A tryptophan on one of the target's helices is the landmark of this site, with tyrosines and charged side chains around it. The target is an N-acetyltransferase domain-containing protein from Thermoprotei, and the design is a 69-residue minibinder.

Target sequence: MESLEEDSSSLLKVRVRIATPTDKLAVVRILRKSFTGSYRYWSIRDMDETLVLVAELGNRVVGVAEVYTSFVEGYGKVGVVYFLAVDREYRGMGIGRTLVLEAEKLFKRERCLYSAASTVASNTASQRLFRSLGYSLFTRENRVYWDLVDALSAYEDDVVMAKKL

Starting binder: DDERFDWTDEEFSFFEFLLSAARANGGNLAVALNALDAHSDRFSPRLVDLMALRLRNKLRREEERRRRR

Predicted structure:
């Protein structure tokens, strides 16, 4: 009885916090399972060049966001959601949504005027998530893509997703 | 267009060498680009372009971080 109630309480609430060094193994596991090829490499390599947020369910790390800010002429300070990954077994629970919303709060505190991310055309789940959060989507025929591609490190991506904060 | 390139371990290692060379020279992009150009026949033209873009971006982001402080 008591253990079941505690487990249920833990599973009802997703918490987001800044990662600590003790989270590294769990974070790397999620990134390795979520990405392949160059995206896996950059997501793991660039952890020490970004601010890493983790989403927890109970004591389990179930999601990761790597974020940073960059100045873009014409846009001011832009908050970048560089990589976003949710443990495959915990998808569909709003964890990715929660991570992005918490990143936006950080970006607002940092006086960012925009929040932006990028992805490939085939990643319709990511596009739906960001669209549902009020982001506009831009492809290479739109100047917004080209204005933001460098700040986002989006050289292998097809879609830029941006929102004015 | 929508294709992702899978970089080999050799290609990643070479990129880290280029970035290290620039950092050892005060973040000098030209040092890294000269080294890339000297070995550019080892890689596809698209990969060479991607390496150059990523070098420029990483060094620019490093400069931005320094200026924030």
């Amino acid at each position: 009885m008591e253990s079941l109630e505690e487990d249920s309480s833990s599973l009802l609430k997703v918490r987001v916090r800044i990662a600590t060094p003790t989270d590294k193994l769990a974070v790397v596991r999620i990134l390795r399972k979520s990405f392949t090829g160059s995206y896996r490499y950059w997501s793991i390599r660039d952890m020490d060049e970004t601010l890493v947020l983790v989403a927890e369910l109970g004591n389990r790390v179930v999601g990761v966001a790597e974020v940073y800010t960059s100045f873009v002429e014409g846009y001011g300070k832009v908050g970048v959601v560089y990589f976003l990954a949710v443990d495959r077994e915990y998808r569909g629970m709003g964890i990715g949504r929660t991570l992005v919303l918490e990143a936006e709060k950080l970006f607002k505190r940092e006086r960012c005027l925009y929040s932006a991310a990028s992805t490939v055309a085939s990643n319709t789940a990511s596009q739906r998530l960001f669209r549902s959060l009020g982001y506009s989507l831009f492809t290479r025929e739109n100047r917004v893509y080209w204005d933001l591609v460098d700040a986002l490190s989006a050289y292998e991506d097809d879609v830029v997703m941006a929102k004015k904060l | 267009d929508d294709e992702r390139f899978d970089w080999t371990d050799e290609e990643f290692s070479f990129f880290e060498f280029l970035l290290s060379a620039a950092r050892a020279n005060g973040g000098n992009l030209a040092v890294a680009l000269n080294a890339l150009d000297a070995h550019s026949d080892r890689f596809s033209p698209r990969l060479v372009d991607l390496m150059a873009l990523r070098l420029r971006n990483k060094l620019r982001r490093e400069e931005e971080r320094r200026r924030r402080r």

All structures and binding effects described here are predicted, not measured.

At the start, binder residues Trp7, Phe12, Phe15, Arg54 and Lys58 all rest against that tryptophan, the target's Trp42. Each round makes one or two swaps in the binder and is judged against the running best, initially the starting design.

## Round 1

Problem: Comment on whether R61A with E64P favours or disfavours binding.

Solution: The pair is predicted to do neither and is not kept. In binder helix 3, Arg61 hydrogen-bonds to the backbone of target Glu49 and leans on target Tyr68, while Glu64 bonds to target Ser70. Neither replacement holds a contact. New hydrogen bonds from binder Asn57 to the target's Asp150 backbone and Tyr155 may compensate.

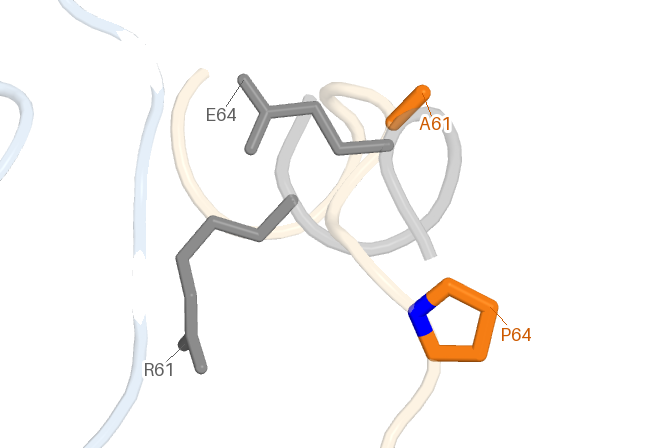
R61A and E64P, old binder overlaid on the new pose, with old side chains gray, new ones orange and no target residue (blue elsewhere) near enough to draw. Each close-up shows one of several predicted models, with close polar atoms joined by dashes; the text counts only contacts that most of the models share.

## Round 2

Problem: Is the R4Y plus R61S variant predicted to be the better binder?

Solution: No, it is predicted to be far worse. The swaps replace a loop arginine lying against target Tyr39 and Val120 and a helix 3 arginine reaching target Glu49 and Tyr68. The variant cannot be placed reliably, and neither swap can be blamed alone.

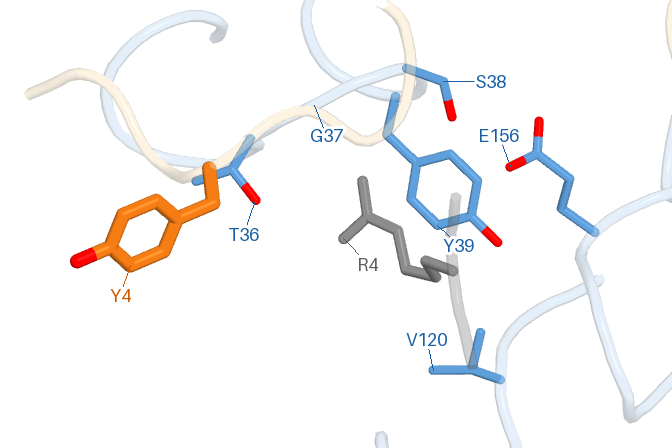
R4Y, overlaid on the earlier pose, near target Ser38, Tyr39 and Val120.

## Round 3

Problem: Suppose D1N and F12V are introduced. What happens to binding?

Solution: Predicted binding decreases, with no dependable pose. The binder's loop residue Asp1 has no lasting contact, whereas Phe12 in helix 1 nestles against target Ser38, Tyr41 and Trp42. Valine may be too small to cover that patch, though the swaps are not tested separately.

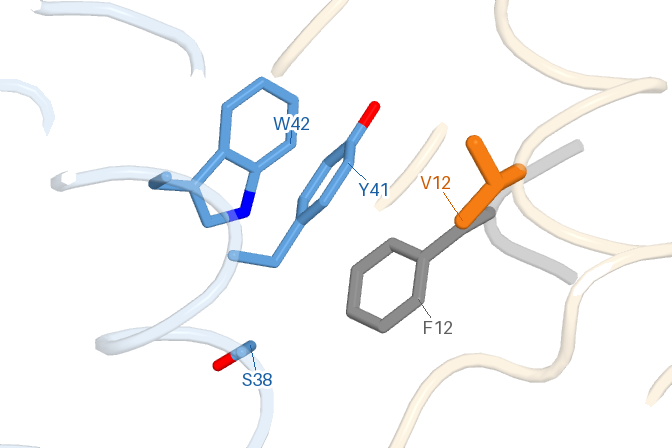
F12V beside target Ser38, Tyr41 and Trp42.

## Round 4

Problem: Is F15Y an upgrade over the running best?

Solution: No, it is a predicted downgrade. Phe15 in binder helix 1 sits against target Trp42. Tyrosine adds only a hydroxyl, which may be costly to bury without a partner, but the variant's placement is too uncertain to confirm this.

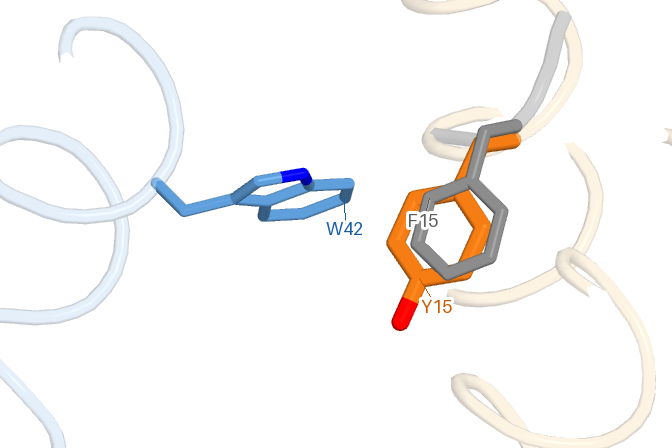
F15Y beside target Trp42.

## Round 5

Problem: Categorise K58R: affinity-enhancing, affinity-reducing or affinity-neutral.

Solution: It is modelled as affinity-reducing. Lys58 in binder helix 3 touches the target's Trp42 and forms salt bridges with its Asp46 and Glu49, close to its positive Arg45. Arginine keeps the charge, yet no trustworthy pose emerges. Its bulkier tip may fit poorly beside Arg45.

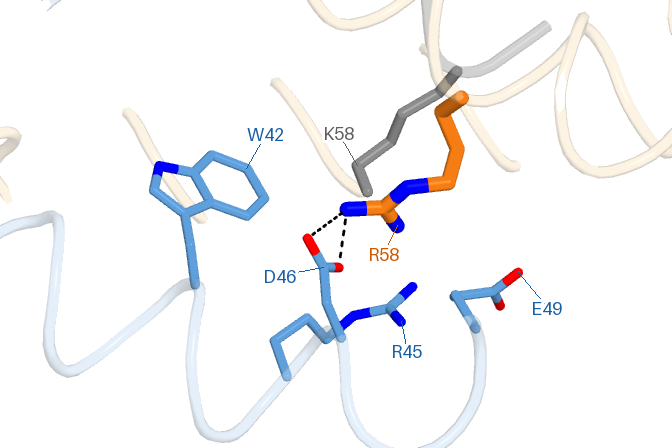
K58R among target Trp42, Arg45, Asp46 and Glu49.

## Round 6

Problem: Comment on whether R4Q favours or disfavours binding.

Solution: It does neither in the prediction and is not kept. Glutamine gives up the loop arginine's packing against target Tyr39 and Val120, while binder Leu50 picks up target Glu156. The arginine's contacts thus appear dispensable.

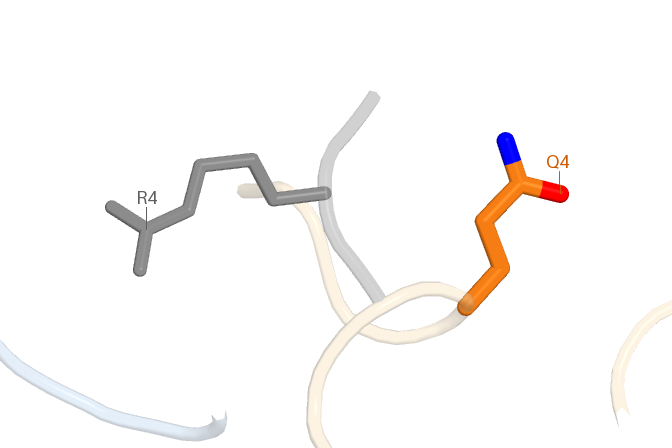
R4Q, old binder overlaid on the new pose, with no target residue near enough to draw.

## Round 7

Problem: Is the K58Y plus E64R variant predicted to be the better binder?

Solution: No, it is predicted to be comparable, so the starting design stays. In binder helix 3, Tyr58 trades salt bridges for packing against target Trp42, Asp46 and Glu49 and a hydrogen bond to Asp46. Arg64 only grazes target Ser70, to which glutamate bonded. Contacts gained by binder Asn57 and Arg65 may offset those lost by binder Arg61 and Arg68.

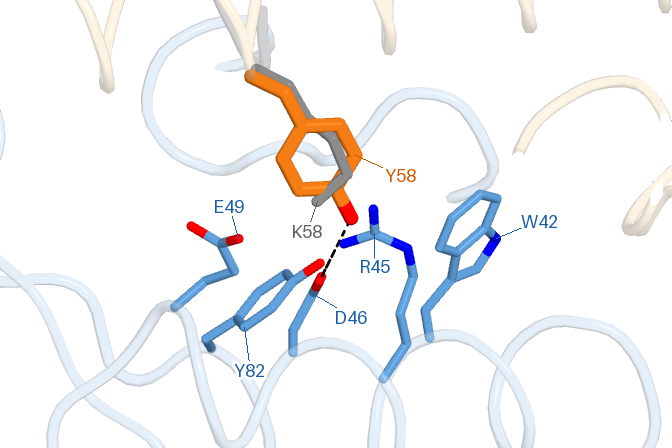
K58Y among target Trp42, Arg45, Asp46, Glu49 and Tyr82.

## Round 8

Problem: What happens to binding if R4M is introduced?

Solution: Binding is predicted to decrease. Methionine might seem suited to target Tyr39 and Val120, where the loop arginine rests, but the variant has no convincing pose. Since glutamine loses those contacts harmlessly, they do not explain this result.

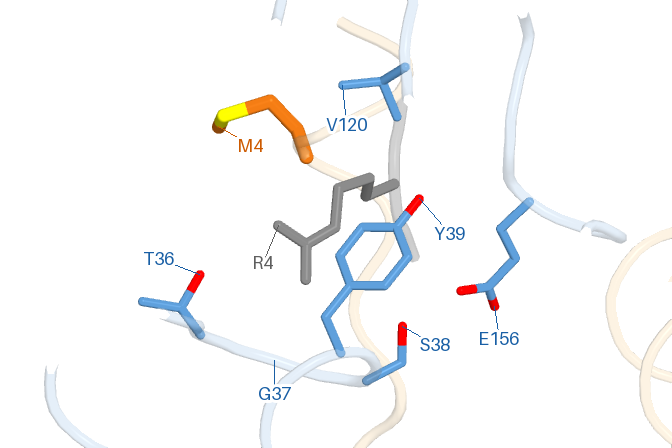
R4M near target Ser38, Tyr39 and Val120.

## Round 9

Problem: Is K58Y alone an upgrade over the running best?

Solution: Yes, it is a predicted upgrade and becomes the running best. Binder Tyr58 lies against target Arg45, Asp46 and Glu49 and hydrogen-bonds to Asp46. A neutral ring plausibly suits this mixed-charge patch better than lysine or arginine because it avoids repelling Arg45. Binder Phe5 also gains contacts with target Ser38 and Glu156. By comparison, E64R appears to cancel the benefit in round 7.

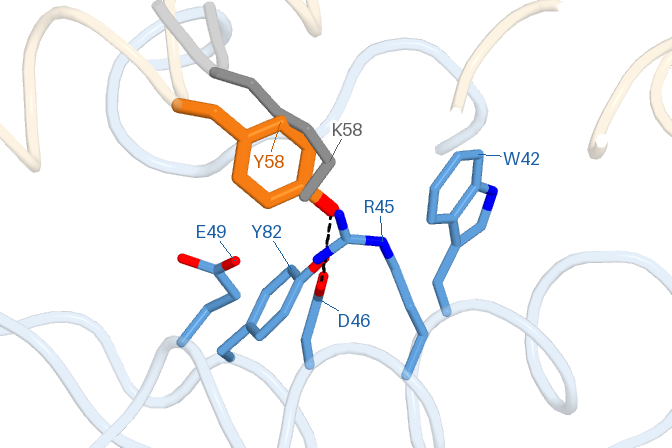
K58Y with target Trp42, Arg45, Asp46, Glu49 and Tyr82.

## Round 10

Problem: Categorise R54Y with R60S: affinity-enhancing, affinity-reducing or affinity-neutral.

Solution: The pair is computed to be affinity-reducing. In binder helix 3, Tyr54 retains arginine's packing against target Trp42 and Tyr155 and adds hydrogen bonds to target Trp42 and Glu156. However, Ser60 drops the bond Arg60 now makes to target Ser70, binder Phe5 loses its new contacts, and binder Phe12 leaves Trp42. These losses may outweigh the gains.

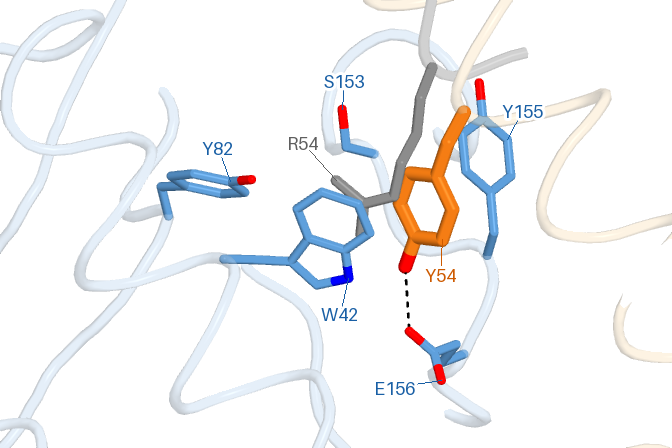
R54Y among target Trp42, Tyr82, Tyr155 and Glu156.

## Round 11

Problem: Comment on whether R23S with R54W favours or disfavours binding.

Solution: The pair strongly disfavours predicted binding and leaves the pose unresolved. Arg23 in binder helix 1 forms a salt bridge with target Glu49, albeit near target Arg45, and binder Arg54 fits against target Trp42 and Tyr155. Serine cannot make that bridge and tryptophan may be too bulky, so either could contribute.

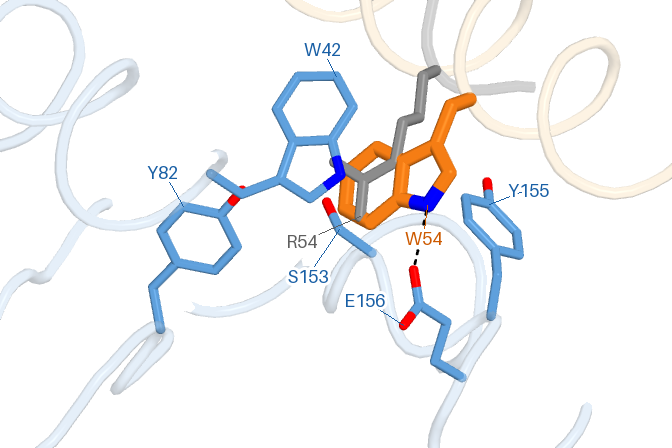
R54W among target Trp42, Tyr82, Tyr155 and Glu156.

## Round 12

Problem: Is the E16D variant predicted to be the better binder?

Solution: No, it is predicted to be worse. Asp16 in binder helix 1 preserves the hydrogen bond to target Tyr41 and the salt bridge with target Arg45, but no longer packs against Arg45. Binder Tyr58 also loses packing against target Arg45 and Asp46. Glutamate's extra carbon may provide a better spacing.

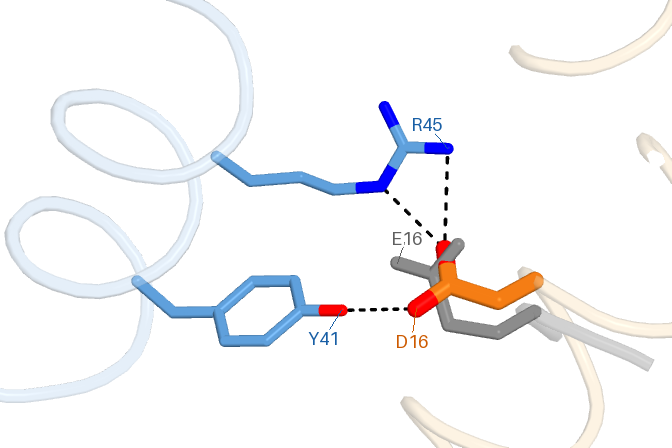
E16D beside target Tyr41 and Arg45.

## Round 13

Problem: Suppose F5P and L50I are introduced. What happens to binding?

Solution: Modelled binding decreases. The binder's loop residue Phe5 makes a backbone hydrogen bond to target Ser38 and touches target Glu156. Proline does neither, perhaps because it restricts the backbone and lacks an amide hydrogen. In binder helix 3, Ile50 only brushes target Tyr155, where leucine packed. Either loss may matter.

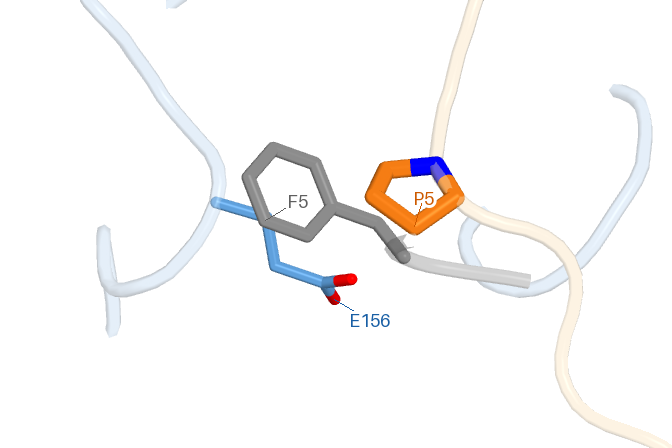
F5P beside target Glu156.

## Round 14

Problem: Is F5V with L47I an upgrade over the running best?

Solution: Yes, it is a computed upgrade, and both swaps join K58Y. Binder Val5 replaces phenylalanine's contacts with a backbone hydrogen bond to target Glu156. Position 47 in binder helix 3 has no stable contact before or after, and binder Arg65 loses a salt bridge with target Glu49. The loop may sit better, but neither swap earns sole credit.

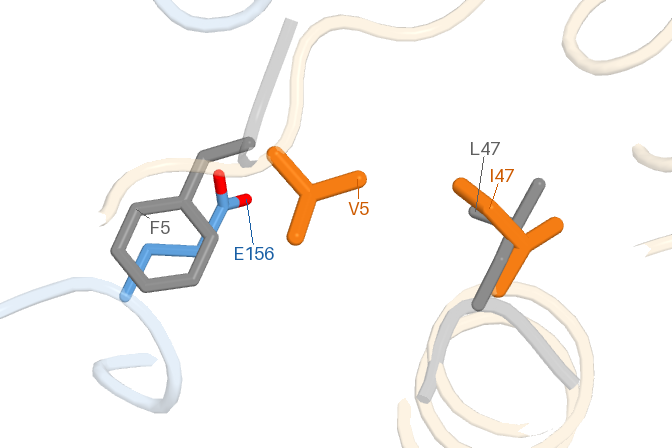
F5V and L47I, with target Glu156.

## Round 15

Problem: Categorise L53F with R54V: affinity-enhancing, affinity-reducing or affinity-neutral.

Solution: The prediction is strongly affinity-reducing, with no reliable placement. Binder Leu53 rests on target Tyr155. In the running best, neighbouring Arg54 lies against the target's Trp42, pairs with its Asp46 and hydrogen-bonds to its Tyr82. Valine can supply neither polar interaction, a likely cost, though phenylalanine could also crowd Tyr155.

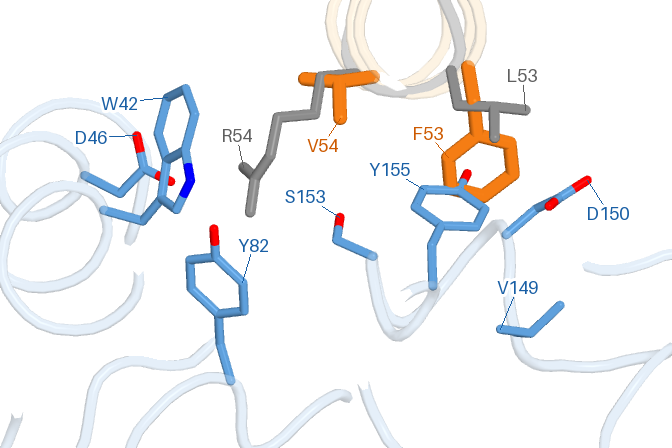
R54V and L53F, overlaid on the earlier pose, near target Trp42, Asp46, Tyr82 and Tyr155.

## Round 16

Problem: Comment on whether F12W with L53I favours or disfavours binding.

Solution: The pair is expected to disfavour binding heavily. Tryptophan may overfill binder Phe12's place against target Ser38, Tyr41 and Trp42, while isoleucine changes the shape offered to target Tyr155. Without a credible pose, both explanations remain tentative.

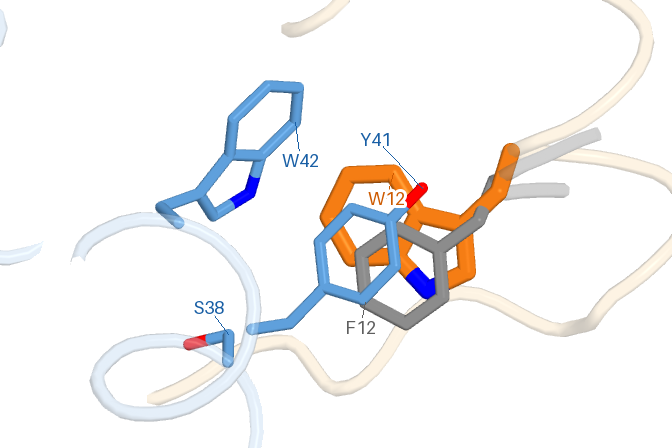
F12W beside target Ser38, Tyr41 and Trp42.

## Round 17

Problem: Is the D2Y plus D6E variant predicted to be the better binder?

Solution: Yes, it is predicted to be better, and both loop swaps are kept. Binder Asp2 has no steady partner, whereas Tyr2 settles against target Arg140 and Trp146, both good partners for an aromatic ring. Binder position 6 only skims target Gly37 and Ser38 either way, and binder Leu50 leaves target Tyr155. Tyr2 is the likelier contributor, though it is not tested alone.

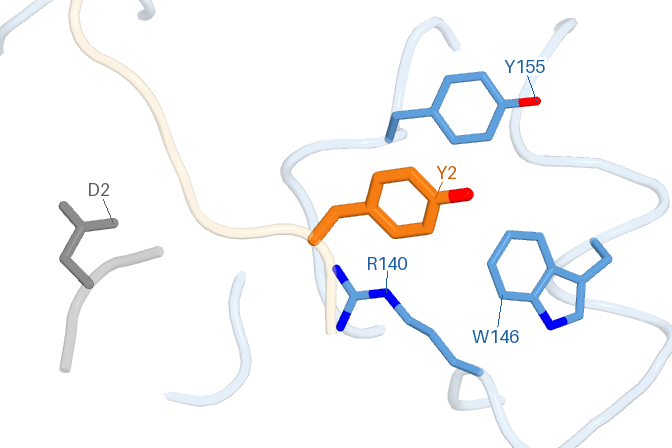
D2Y, old binder overlaid on the new pose, with target Arg140, Trp146 and Tyr155.

## What this target wants

The overall best design carries D2Y, F5V, D6E, L47I and K58Y. It is predicted to bind far better than the start, with a confidently modelled interface.

Final binder: DYERVEWTDEEFSFFEFLLSAARANGGNLAVALNALDAHSDRFSPRIVDLMALRLRNYLRREEERRRRR

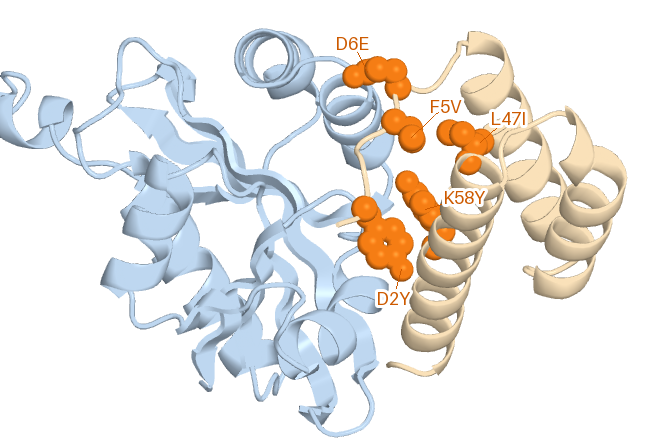
The final complex, with the target pale blue, the binder pale orange and side chains that differ from the start as orange spheres.

The predictions favour aromatic cover for target Trp42, supplied by binder Trp7, Phe12 and Phe15. Nearby, they prefer glutamate to aspartate at binder position 16, facing target Tyr41 and Arg45, and tyrosine to either lysine or arginine at position 58, facing target Asp46.

Paired swaps give less direct support for binder Arg54, which reaches target Trp42, Asp46 and Tyr82, and for binder Leu53 against target Tyr155. In the binder's opening loop, they point to tyrosine at position 2 and a residue such as valine at position 5, whose backbone can bond to the target. Binder Arg61 and Glu64 seem less essential.

The predictions argue against F15Y, E16D, K58R and R4M. With the caution due to paired swaps, they also discourage resizing binder Phe12, replacing Arg54 or putting proline at position 5. Around the target's tryptophan, even a conservative swap can weaken predicted binding.